Student: Which surface of the target does the binder cover?

Tutor: A patch of helices and neighbouring loops on NADH:ubiquinone oxidoreductase from Hyphomicrobiales, possibly just one domain of it. All structures and outcomes here are computed, and none is measured.

Student: The target sequence is MIKAAPAAEPAASAVAESKPQLLTAARGGKGDDLELIWGVGPKLGRMLNEMGVWHFDQVAAWTPAELAWVDARLTGFKGRAVRDDWISQAKKLATGWRPESKLGDKPAN

The starting nanobody, numbered sequentially along its chain, is QVQLVESGGALVQPGGSLRLSCAASGFTISNYILRWYRQAPGKEREWVAGMLVYLGLTSYEDSVKGRFTISRDDARNTVYLQMNSLKPEDTAVYYCNVYGSRDYWGQGTQVTVSS

Here is the predicted structure of the unmutated complex.
């Protein structure tokens, strides 16, 4: 019985990443309000814009590898996009759905 | 030239059904986010339903969920809103919106639900 260790085993210790579609500027000159994604504050929103994420539909379209690519670049906020399930939130927001939060700032638990 | 043509608005009785259409020309709807909004007299325009065409995602405002269905016909470059179990509260001008690199609006179609 021969133990086979693939030469690509070091890649298995890293999360597969794929660069998502990024935009140099918001479409139509106006980005979506990314802070509507629960867990995204002003600093995170600016970081997303700076890397080229402006619209909910960009986030909604992420594959797991694309999510990993973005998450690795959220200095100080790594893990947040997975924990708060940004993709699922963005899918609803991208259709035009909006949370009813006019009376408070607390998200549904 | 880009054009959105809404149709299908009518006077119907409560419990009735209507199908609204929004035919697009000058662009392909599959590249855009498709939405329906409505505005009742004296109220702000409110979102009703949306479709992210290239991902096949749909979402609905809570008061219409289960009664309204957004759909599309890619061959006709048209988006639809099927409205069932209509209530007087659904009375409004309904607007088709195409959102993406541009933000296009139709002129609206009147839906009136009254006995």
């Amino acid at each position: 019985m021969i133990k086979a260790a693939p030469a690509a085993e070091p890649a298995a210790s890293a999360v597969a990443e794929s660069k998502p579609q990024l935009l140099t500027a918001a479409r139509g000159g106006k980005g979506d309000d990314l802070e509507l994604i629960w867990g995204v504050g002003p600093k995170l929103g600016r970081m997303l814009n700076e890397m080229g994420v402006w619209h909910f539909d960009q986030v909604a379209a992420w594959t797991p590898a694309e999510l990993a690519w973005v998450d690795a670049r959220l200095t100080g906020f790594k893990g947040r996009a997975v924990r708060d399930d940004w993709i699922s939130q963005a899918k609803k927001l991208a259709t035009g759905w909006r949370p009813e939060s006019k009376l408070g700032d607390k998200p549904a638990n | 030239q880009v054009q959105l043509v809404e149709s299908g608005g009518a006077l119907v009785q409560p419990g009735g059904s209507l199908r609204l259409s929004c035919a697009a020309s000058g662009f392909t709807i599959s590249n855009y986010i498709l939405r329906w909004y409505r505005q009742a007299p004296g109220k702000e325009r409110e979102w009703v339903a949306g479709m992210l065409v290239y991902l096949g995602l749909t979402s609905y405002e809570d008061s219409v969920k289960g009664r309204f269905t957004i759909s599309r016909d890619d061959a006709r470059n048209t988006v639809y809103l099927q409205m069932n179990s209509l209530k007087p509260e659904d009375t409004a001008v309904y607007y088709c919106n195409v959102y993406g690199s541009r933000d296009y609006w139709g002129q609206g179609t009147q839906v009136t639900v009254s006995s």

What does Y99F do in the binder's CDR3?

Tutor: It comes out far behind in the prediction. Y99 hydrogen-bonds to target D32, whereas the variant has no reliable pose. Phenylalanine lacks only the hydroxyl, so that group probably matters.

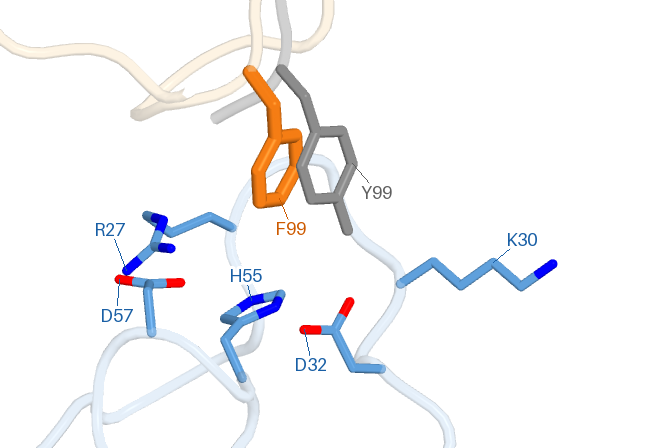
Y99F near target R27, D32 and H55, with the old side chain gray, the new one orange and target residues blue. Here and below, any dashes link polar atoms that lie close in one sampled model; a bond that most other predictions lack is treated as absent in the text.

Student: And L52R in CDR2?

Tutor: It is predicted to bind much worse. L52 grazes target D57, A60, A94 and T95, and with arginine no convincing complex emerges. A long, charged side chain may fit poorly beside those alanines.

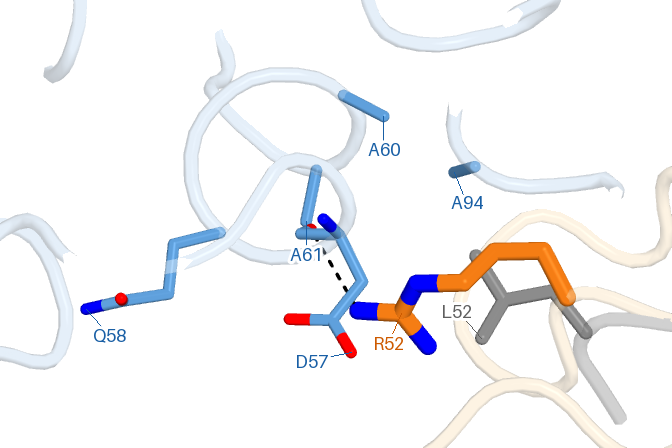
L52R near target D57, A60 and A94.

Student: What about T58I/Y99M, in CDR2 and CDR3?

Tutor: The modelled interface deteriorates sharply, leaving the pose uncertain. T58 only brushes target T95, while methionine cannot reproduce Y99's bond to D32. Either edit could contribute.

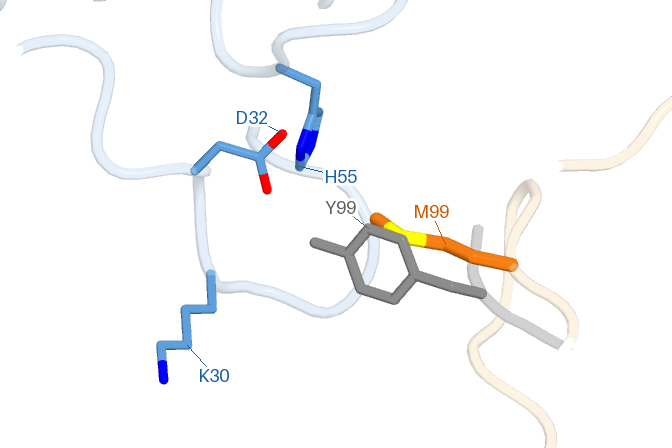
Y99M near target K30, D32 and H55.

Student: How does L55D in CDR2 fare?

Tutor: It comes out far ahead in the prediction and becomes the parent sequence. Leucine rests against target A60 and A61; aspartate instead forms a salt bridge with K91, which plausibly anchors the loop. Binder L52 also settles against K91 and T95, and Y99 gains a hydrogen bond to target R27.

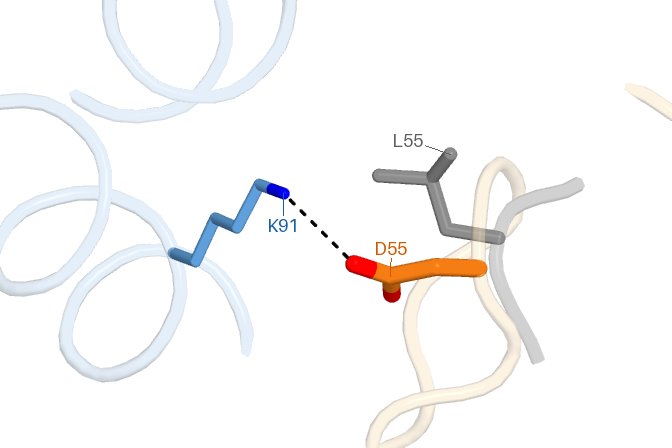
L55D beside target K91, with the old binder laid onto the new pose.

Student: What follows from I33L/S59W, in CDR1 and CDR2?

Tutor: Predicted binding is much worse. In the parent sequence, I33 lies against target A94 and S59 against T95, but the variant finds no dependable placement. Tryptophan's bulk or leucine's different branching could be responsible.

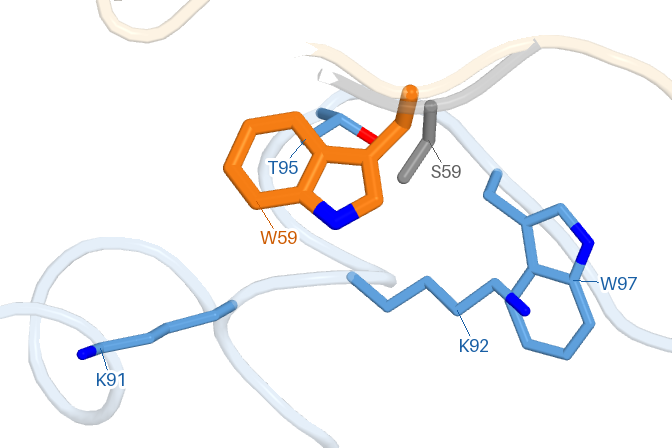
S59W near target K92, T95 and W97, with the variant laid onto the earlier design's pose.

Student: And D55I?

Tutor: This step falls far behind in the prediction. Isoleucine touches target K91 but cannot form the salt bridge, and new contacts from binder I33 to D57 and Y99 to H55 do not compensate. With both leucine and isoleucine trailing aspartate, charge seems more useful here than hydrophobic contact.

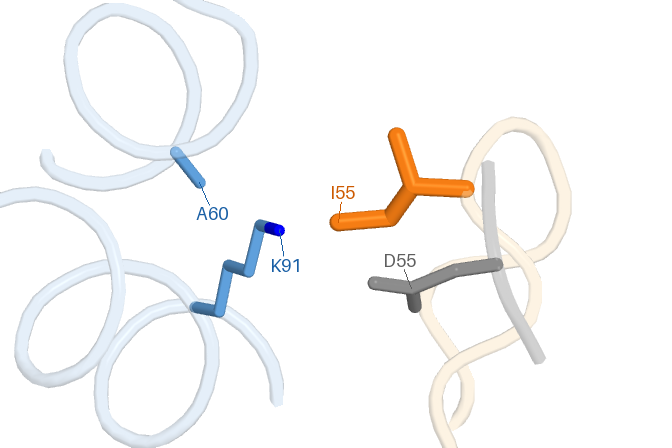
D55I near target A60 and K91.

Student: What does I33E do?

Tutor: The modelled interface deteriorates greatly. Isoleucine's packing on target A94 gives way to faint contact with A94 and D57, an acid that may repel glutamate. Binder L52 also loses its packing on T95, and binder R35 ends up near the like-charged target R98.

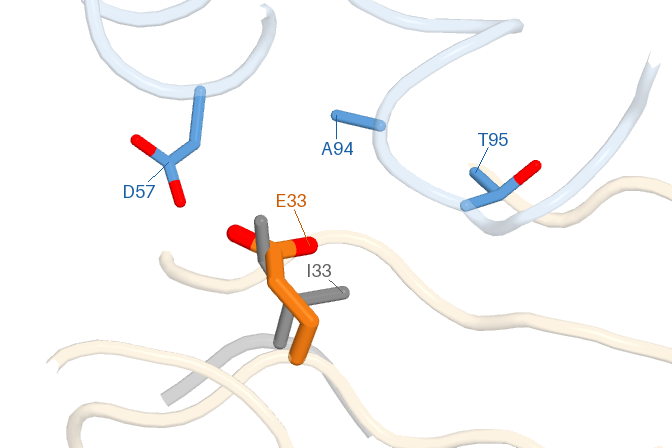
I33E near target D57, A94 and T95.

Student: And D103N in CDR3?

Tutor: The prediction is essentially unchanged, and the parent sequence stays. Neither side chain keeps a lasting contact with the target, which probably explains why the charge matters little.

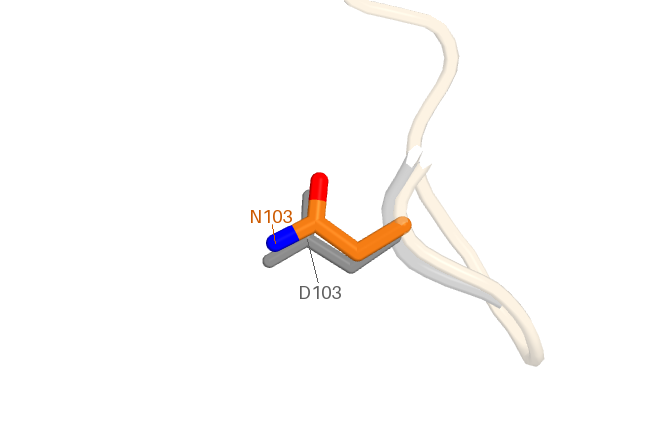
D103N, with no target residue close enough to be drawn.

Student: What about L52F/S101D, in CDR2 and CDR3?

Tutor: The modelled interface improves, and both edits enter the parent sequence. Leucine contacts target K91 and T95, while phenylalanine spans A60, K91 and A94, a surface that should suit a broad hydrophobic ring. Position 101 only skims target R27 before and after, though aspartate might attract it. Binder S59 stops packing on T95. Neither edit can take sole credit.

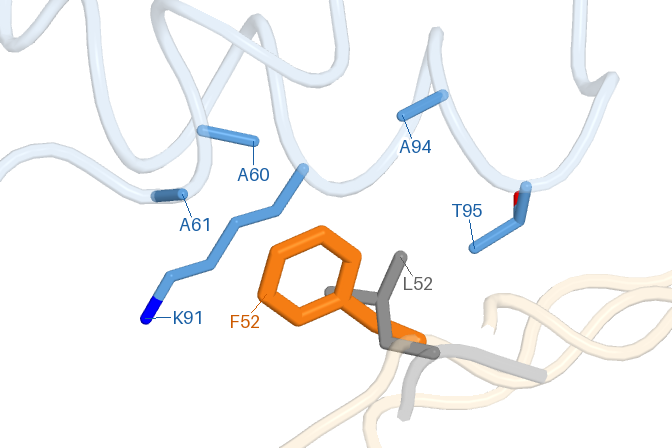
L52F among target A60, K91, A94 and T95.

Student: How does S59D fare?

Tutor: It is predicted to bind worse. Serine hydrogen-bonds to target T95; aspartate trades that for a salt bridge with K92 and packing on W97. The small, neutral hydroxyl may suit this spot better, so an added salt bridge is no guarantee of a gain.

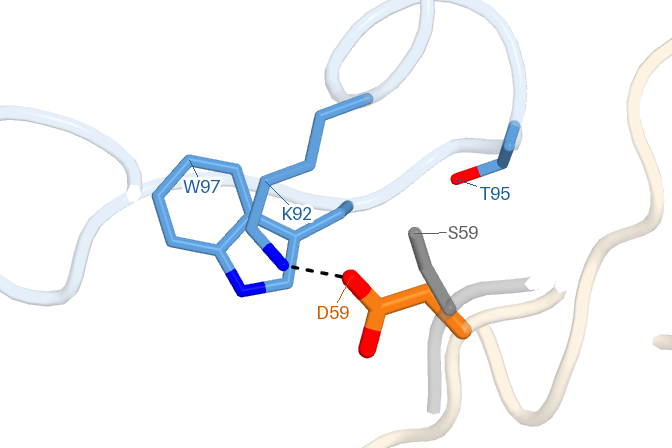
S59D near target K92, T95 and W97.

Student: And R35W/D101S, in CDR1 and CDR3?

Tutor: The pair comes out far behind in the prediction, without a trustworthy pose. R35 hydrogen-bonds to the backbone of target A94 and leans on T95, which a rigid ring may struggle to reproduce. The charge near target R27 also disappears, so the cause is unresolved.

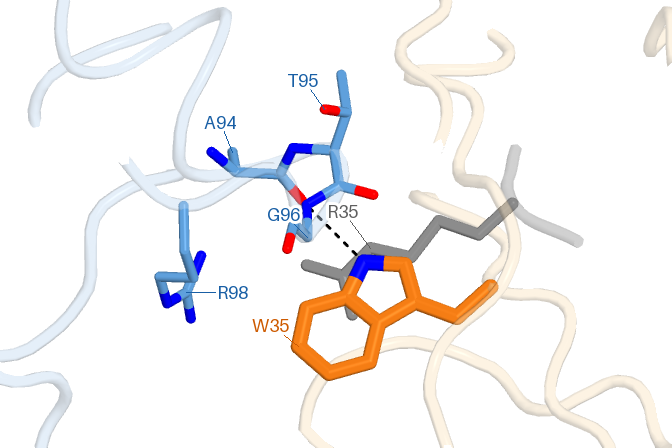
R35W near target A94, T95, G96 and R98.

Student: What happens with Y99F/D101S?

Tutor: The modelled interface deteriorates badly. Y99's hydrogen bond to target R27 vanishes, F99 makes no persistent contact, and binder G100 loses its backbone bond to R27. S101, like aspartate, hardly reaches R27. This fits the earlier hint about the hydroxyl, although D101S may contribute.

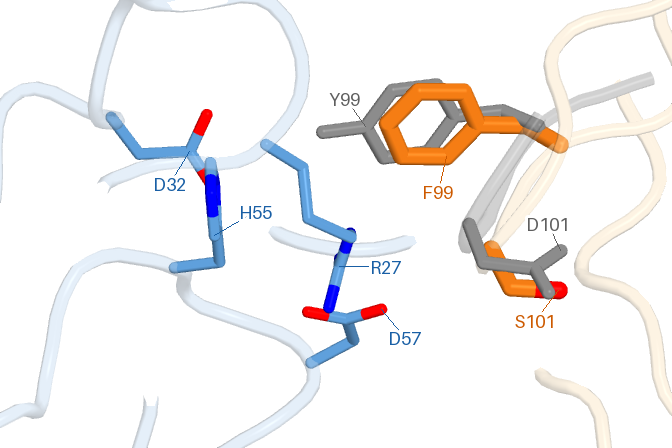
Y99F/D101S near target R27, D32 and H55.

Student: And F52G/D101S?

Tutor: It is predicted to bind far worse, in a different pose. The ring's packing on target A60, K91 and A94 shrinks to glancing contact with A94 and T95, and S101 has no stable partner. Glycine probably leaves a gap, but the two edits cannot be separated.

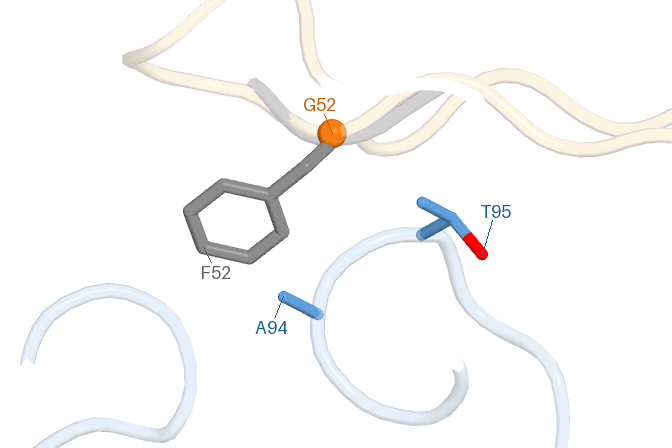
F52G near target A94 and T95, with the old binder laid onto the new pose.

Student: What does D101I do?

Tutor: It comes out behind in the prediction. Both residues make only marginal contact with target R27, so the contacts do not explain it. Lost charge attraction or an exposed hydrophobic group might.

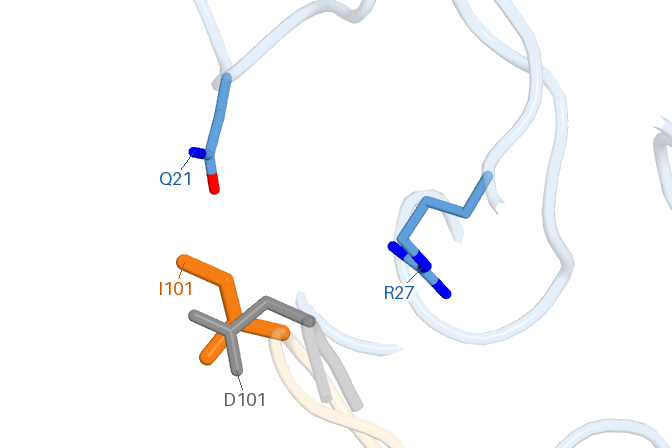
D101I near target Q21 and R27.

Student: How about G50Y in CDR2?

Tutor: Predicted binding is far worse, and no credible pose remains. G50 just grazes target T95, and there may be little room for a side chain.

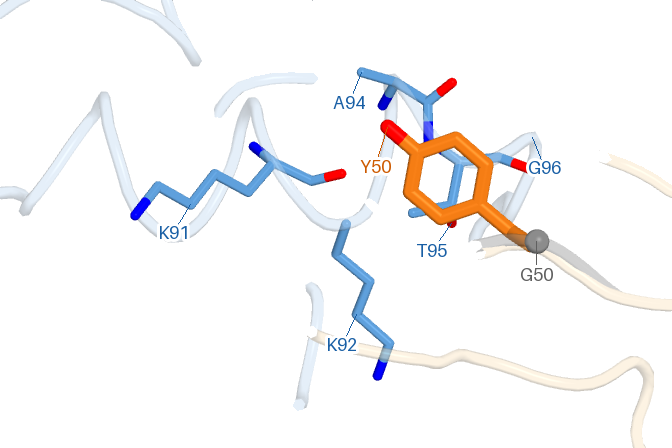
G50Y near target A94, T95 and G96, with the variant laid onto the earlier design's pose.

Student: And G50S/M51Q in the same loop?

Tutor: The modelled interface deteriorates severely. Both original residues lightly touch target T95, and the variant cannot be placed with confidence. Even serine may crowd position 50, or glutamine may unsettle the loop.

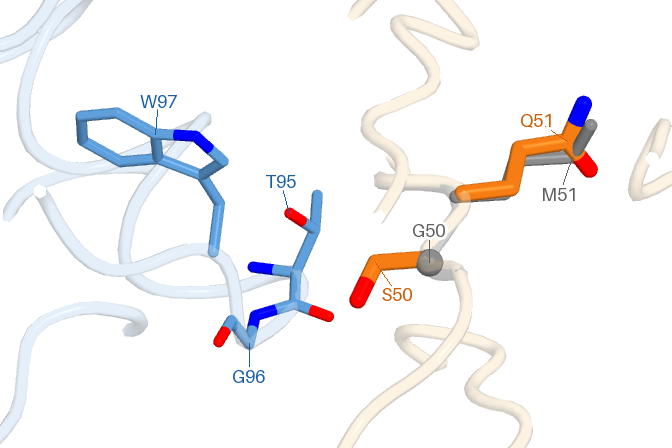
G50S/M51Q near target T95, G96 and W97, with the variant laid onto the earlier design's pose.

Student: Which design is best overall?

Tutor: The one carrying L52F/L55D/S101D, which has a confidently modelled interface and is predicted to bind far better than the start. Its sequence is QVQLVESGGALVQPGGSLRLSCAASGFTISNYILRWYRQAPGKEREWVAGMFVYDGLTSYEDSVKGRFTISRDDARNTVYLQMNSLKPEDTAVYYCNVYGDRDYWGQGTQVTVSS

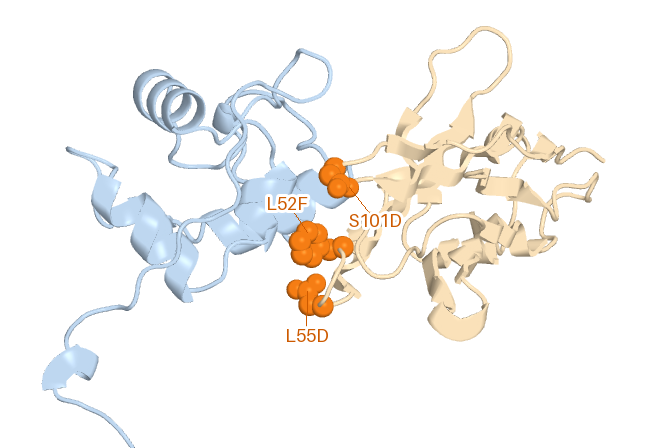
The final complex, with the target pale blue, the binder pale orange and side chains that differ from the start as orange spheres.

Student: What does this target want from a binder?

Tutor: The predictions favor an acid at binder position 55 to pair with target K91, and a broad hydrophobic side chain at 52 over A60, K91 and A94. Along the target stretch from K91 to W97, they favor keeping I33 for packing and R35 and S59 for hydrogen bonds. Binder L57 also covers K91 and K92, and framework W47 covers T95 to W97 while bonding to T95's backbone, though no step tests either.

Near target R27, they favor tyrosine at 99, with its hydroxyl, and aspartate over isoleucine at 101. They argue against bulk at 50, arginine at 52, leucine or isoleucine at 55, and acids at 33 or 59.